We started from a nanobody of 126 residues, sitting with all three of its binding loops against a heavy-metal-associated domain-containing protein from Eubacteriales. Every structure and outcome I describe came from a model's prediction, and none from an experiment.

The target: MNQVHYNVSGLINNPVKTQVKNVLEEIDGVQKVNIDLGRSTVEVHYNDPADDCSIRNAIEHVGCKVND

The starting nanobody: QVQLVESGGGLVQAGGSLRLSCAASGRTFSHSAMGWFRQAQGKEREFVATISRRGTATYYTNSVKGRFTISRDDATNTVYLQMNSLKPEDTAIYYCAAMLYLYRNGYDREEKYYYWGQGTQVTVSS

The two are predicted to dock like this:
Amino acid sequence: MNQVHYNVSGLINNPVKTQVKNVLEEIDGVQKVNIDLGRSTVEVHYNDPADDCSIRNAIEHVGCKVND
Amino acid sequence: QVQLVESGGGLVQAGGSLRLSCAASGRTFSHSAMGWFRQAQGKEREFVATISRRGTATYYTNSVKGRFTISRDDATNTVYLQMNSLKPEDTAIYYCAAMLYLYRNGYDREEKYYYWGQGTQVTVSS
Repeated sequence: MNQVHYNVSGLINNPVKTQVKNVLEEIDGVQKVNIDLGRSTVEVHYNDPADDCSIRNAIEHVGCKVND
Repeated sequence: QVQLVESGGGLVQAGGSLRLSCAASGRTFSHSAMGWFRQAQGKEREFVATISRRGTATYYTNSVKGRFTISRDDATNTVYLQMNSLKPEDTAIYYCAAMLYLYRNGYDREEKYYYWGQGTQVTVSS
């Protein structure tokens, strides 16, 4: 089981949180998604075929930005 | 600028084999799940196969399972479709396509694929 934890810009309200959660859960291999609006963080637990690049791509496709 | 270029199509007798290649830009290849679709004359484009970004998962349409194998080679930024036991019904233009991540459900939907090649013709004679 792999895990990533990102700071994410654009998590402004519950509708955006739901949208981000939905797209991440569409990725084959994603097991658990935790989004904290107050801290602007996204935590994802995953196995193959999911990977960090795919998770980042999905977040950015929604219109959010992953900050390093 | 062209992102995906297919090659390897041609004429083959039923029962024969062909290997299609799809050369991709390095960024498109390294950041994408890749797939193959096909379109027979007068028909809608249909899903053939897809492979995850790191090559750890593959999916196939039922009519090609056991006969076709999708693979990818990171060293050459190339996706392949090995087609064995070809049938006249496999005659089509074959398209390579890329999507941002491998969908759990929807990997066979063409609208999930953002970049497309121009296609290569495969003709299987009886």

Residues are numbered sequentially along each chain, not by an antibody scheme. The nanobody's CDR3, from L100 to R104, lay across two target helices and the loop carrying D28. Its CDR2 faced the target's acidic stretch around D48 and D51, and H31 in CDR1 rested on the target's C53. A script chose the edits, and each step was compared with the current lead, the best design up to that point.

When it came to our first edit, R53I in CDR2, predicted binding got far worse. The arginine had lain against the target's D51 and C53 and formed a salt bridge with D51. With isoleucine, the model could not place the nanobody reliably, so there were no new contacts to inspect. The starting design may have depended on that charge pair.

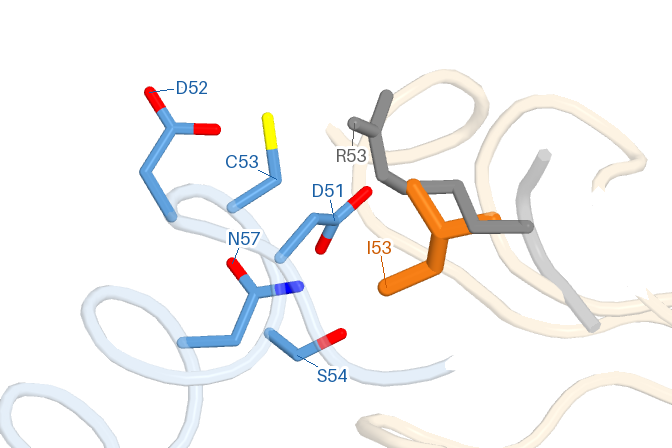
R53I beside the target's D51, C53 and S54, with the old side chain gray, the new one orange and target residues blue. Only one of the repeated predictions is pictured each time, with dashes for its possible hydrogen bonds; the discussion ignores those that don't recur across predictions.

R53Q probably impaired binding, and by a large margin. Glutamine is polar and can donate hydrogen bonds, but it has no charge to offer the target's D51, and again no dependable pose emerged. The starting design remained the current lead.

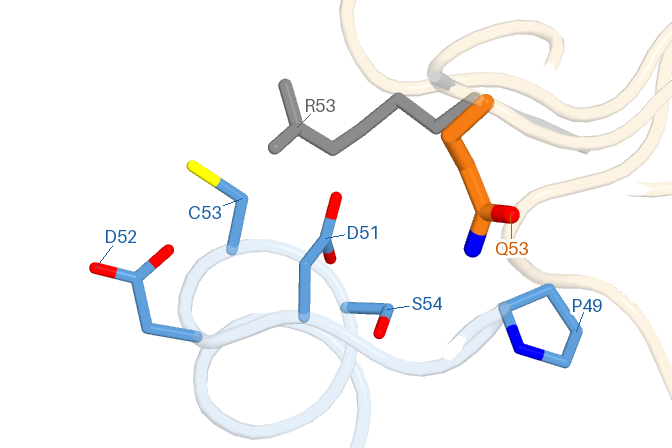
R53Q with the target's D51, D52 and C53.

Predicted affinity after Y103L, in CDR3, was essentially unchanged. Leucine leaned on the target's E26 as tyrosine had, and the nanobody's Y101 picked up a contact with the target's N57. The aromatic ring seemed dispensable, but the edit was not kept.

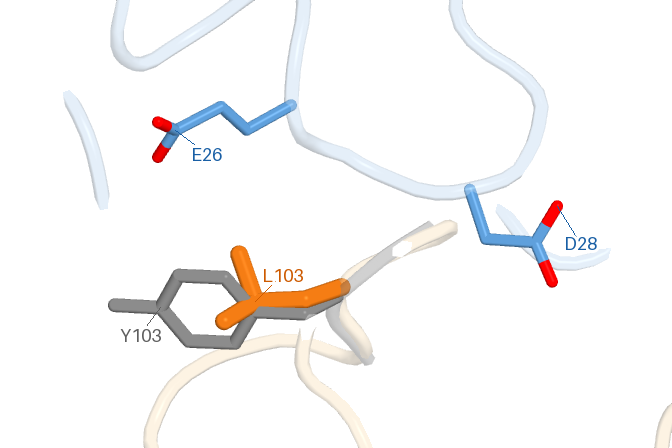
Y103L near the target's E26 and D28.

Now, with Y59K in CDR2, modelled binding got better. Tyrosine had made a hydrogen bond to the target's D28, and lysine turned this into a salt bridge. Nearby, the nanobody's T56 gained a hydrogen bond to the target's D48. A flexible, positive side chain plausibly suited that acidic loop better than a neutral hydroxyl did. This design became the current lead.

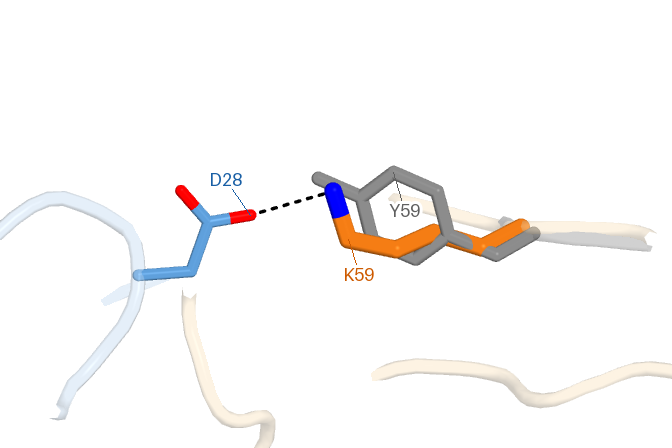
Y59K and the target's D28.

L100D, in CDR3, probably impaired binding. Leucine had rested on the target's H61 while its backbone hydrogen-bonded to the target's N57. Aspartate preserved both contacts and even added a hydrogen bond to H61, so the contacts alone did not explain the loss. Perhaps the new bond could not repay the cost of pulling a charged group out of water. We kept leucine.

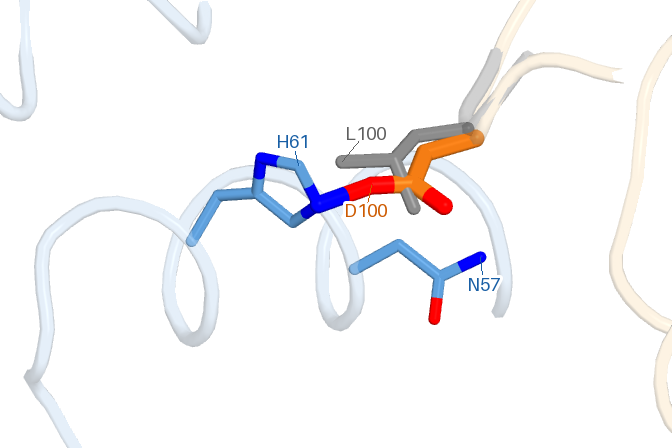
L100D with the target's N57 and H61.

Y103L then came up again, now alongside K59, and expected affinity was once more about the same. Either side chain lay against the target's E26, which suggested that this position needed only some surface to rest there. Tyrosine stayed.

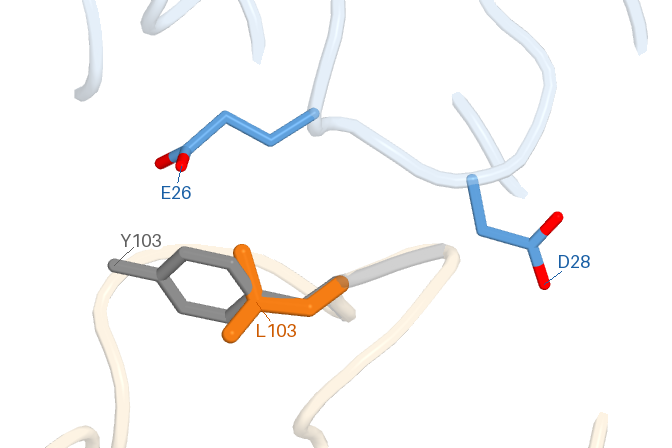
Y103L in the design carrying K59, with the target's E26 and D28.

When it came to L100S, predicted binding got worse. Serine only grazed the target's N57 and H61, where leucine had supplied a backbone hydrogen bond and a close contact. Taken with aspartate, this suggested that a sizeable nonpolar group suited the face of that helix, and the current lead stood.

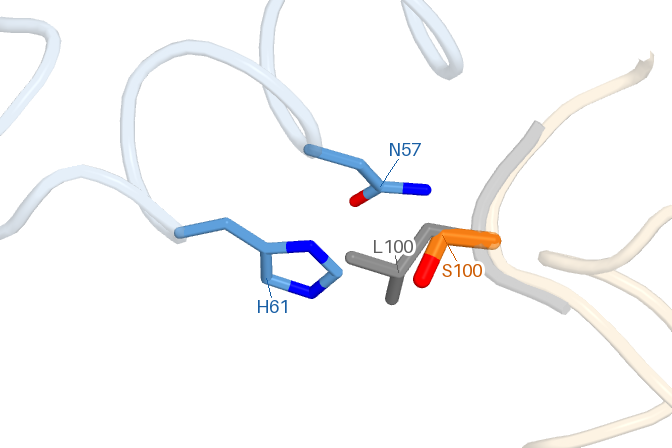
L100S beside the target's N57 and H61.

R104N, further along CDR3, probably weakened binding. Arginine had hydrogen-bonded to the backbone of the target's E25, I27 and V30, where a helix ends and turns into a loop. Such turns expose carbonyl oxygens, and a long side chain with several donors can reach them together. Asparagine kept the bond to E25, the backbone-to-backbone bond with E26 and the contact with D28, and it also leaned on E26. But it lost the bonds to I27 and V30, and was dropped.

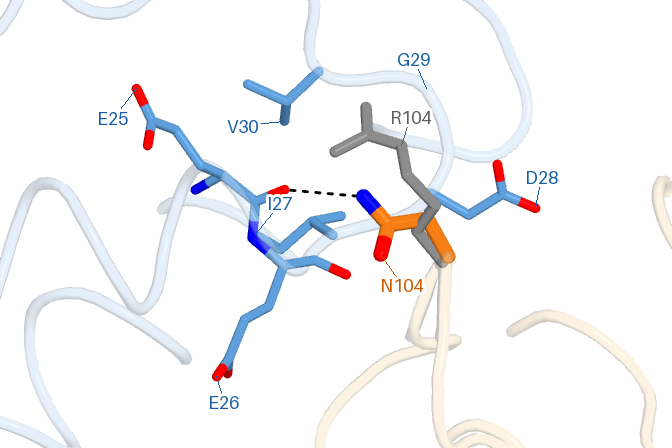
R104N against the target's segment from E25 to V30.

Modelled affinity after R104H was reduced as well. Histidine retained the backbone pairing with the target's E26 and still touched D28, but the bonds to E25, I27 and V30 all disappeared. Since the backbone pairing survived both replacements, the likely value of arginine lay in its side chain, and we kept it.

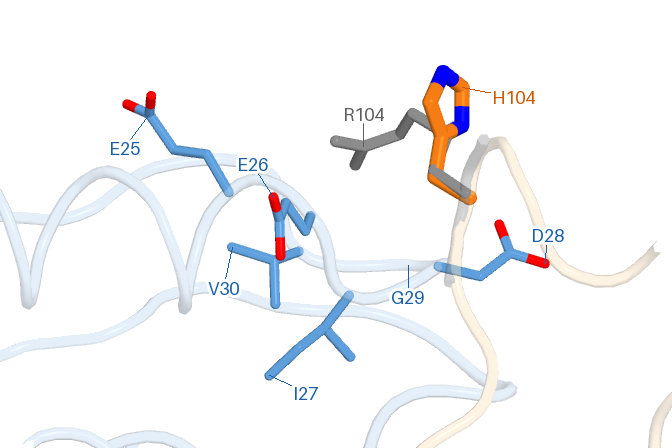
R104H with the target's E25, E26, I27, D28 and V30.

With H31I, over in CDR1, computed binding got worse. Histidine had sat on the target's C53, with a backbone hydrogen bond to N57, whereas isoleucine hardly reached either. The salt bridge from the nanobody's R53 to the target's D51 went too. A branched side chain may have fitted less well than the flat ring and unsettled the neighbouring loop, so histidine stayed.

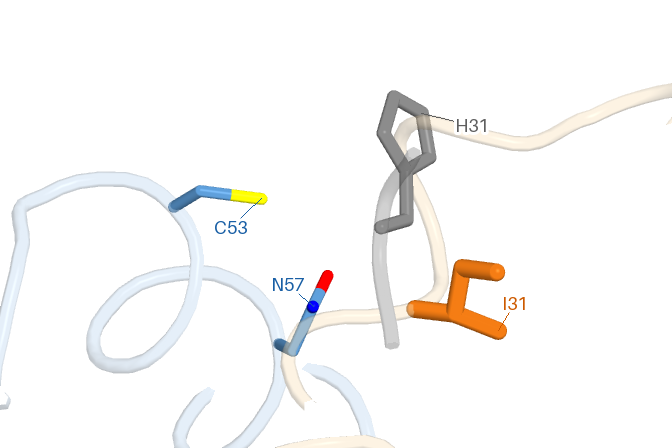
H31I next to the target's C53 and N57.

R54G, in CDR2, probably impaired binding severely. Arginine had lain against the target's D51, and with glycine the model found no trustworthy arrangement of the pair. The edit removed a positive charge near an acidic patch and also made the backbone more flexible. Either might have mattered, and the edit was discarded.

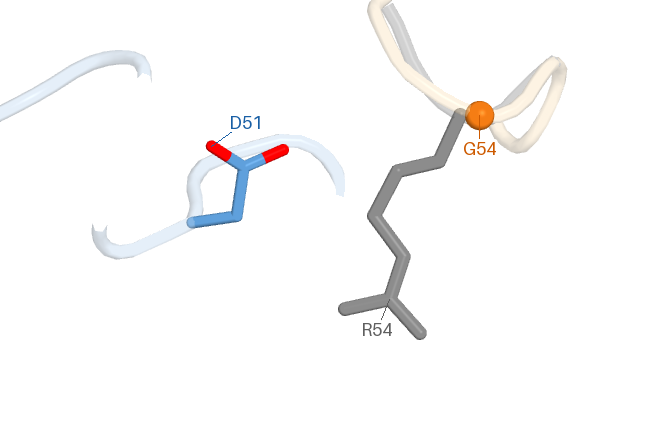
R54G laid onto the earlier design's pose, with the target's D51.

Predicted affinity after Y101F, in CDR3, was improved. In the current lead, tyrosine had hydrogen-bonded to the target's E26 and nestled against I27, S54 and A58. Phenylalanine gave up that bond and settled against V23, E26, I27 and A58. This patch between the two helices was largely nonpolar, so I would infer that a plain ring fitted better than one carrying a hydroxyl. The design with K59 and F101 became the current lead.

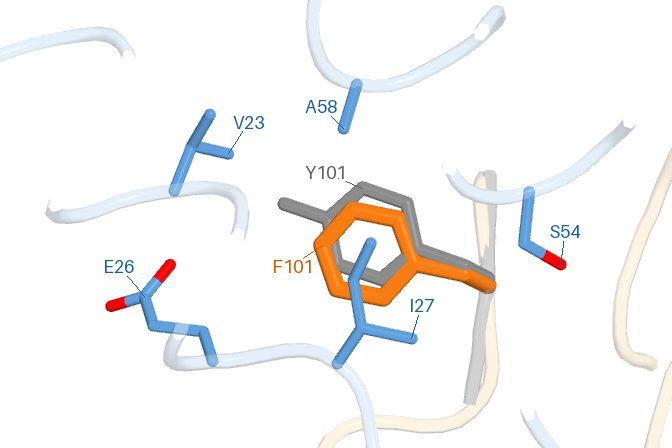
Y101F among the target's V23, E26, I27, S54 and A58.

As for T56S in CDR2, predicted binding stayed about where it was. Serine kept the hydrogen bond to the target's D48 but lost threonine's snug contact with it. The methyl group apparently added little, and the edit was not carried forward.

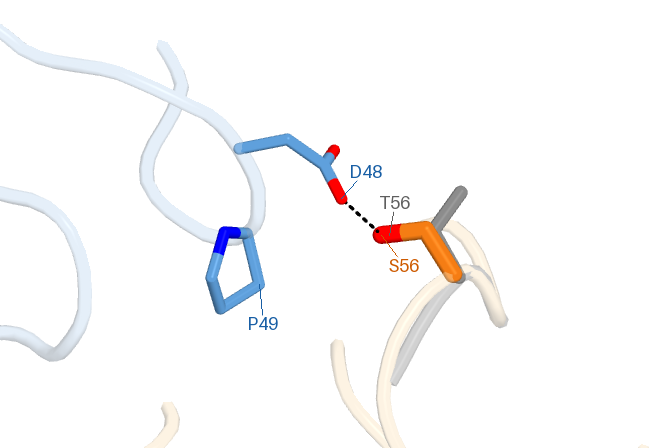
T56S beside the target's D48 and P49.

L100K probably impaired binding by a wide margin. Lysine showed a backbone hydrogen bond to the target's N57 but lost leucine's contact with H61. Negative, neutral polar and positive replacements had now all fared worse, consistent with a preference for a nonpolar side chain here. Leucine remained.

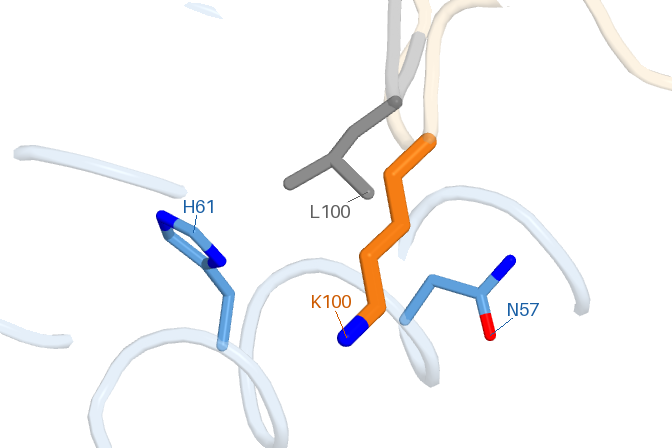
L100K with the target's N57 and H61.

R53I then returned, in the design carrying K59 and F101, and this time predicted affinity improved. Arginine had still been touching the target's C53 and pairing with D51. Isoleucine left D51 and lay against C53 and S54. Meanwhile the nanobody's R54 gained a salt bridge to the target's D52, and its T56 lost the hydrogen bond to D48.

Why had the same edit fared so badly before? Possibly K59 and F101 now held the nanobody well enough for it to give up one charge pair and settle into another, though we could not tell which of them mattered. This design became the current lead.

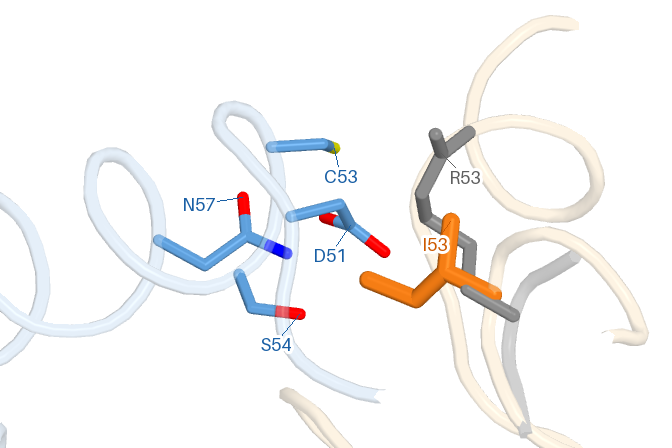
R53I in the design carrying K59 and F101, with the target's D51, C53 and S54.

When it came to S30V in CDR1, modelled binding stayed roughly where it was. Serine had only brushed the target's C53, and valine made no lasting contact. The salt bridge from the nanobody's K59 to the target's D28 also dropped out without a clear penalty, a warning against reading too much into any one contact. The edit was not kept.

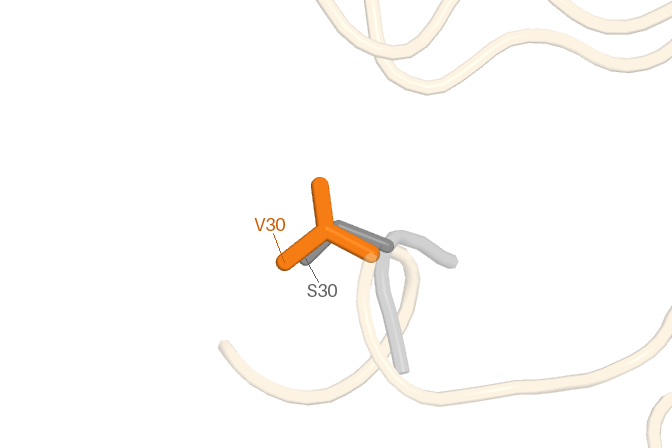
S30V, with no target residue close enough to be drawn.

The best design overall therefore carried Y59K, Y101F and R53I. It was predicted to bind far better than the start, and the model was confident of its interface.

Its sequence: QVQLVESGGGLVQAGGSLRLSCAASGRTFSHSAMGWFRQAQGKEREFVATISIRGTATKYTNSVKGRFTISRDDATNTVYLQMNSLKPEDTAIYYCAAMLFLYRNGYDREEKYYYWGQGTQVTVSS

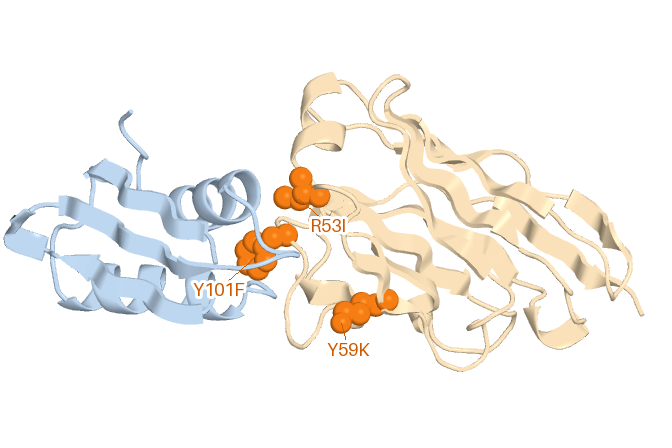
The whole final complex, with the target pale blue, the nanobody pale orange and the side chains that differ from the start as orange spheres.

So what did this target want from a binder? In CDR3, the predictions favored leucine at 100 against the target's H61, phenylalanine at 101 on the nonpolar patch of V23, I27 and A58, and arginine at 104 to reach the backbone at the helix end. Around that core they favored positive side chains facing acidic ones, with the nanobody's K59 at the target's D28 and its R54 at D51 and D52, along with histidine at 31 on the target's C53. Nanobody positions 30, 56 and 103 tolerated the replacements tried.

The predictions argued against polar or charged residues at 100, shorter side chains at 104, isoleucine at 31 and glycine at 54. At the nanobody's position 53, context decided: they disfavored losing arginine in the starting design, and preferred isoleucine once K59 and F101 were in place.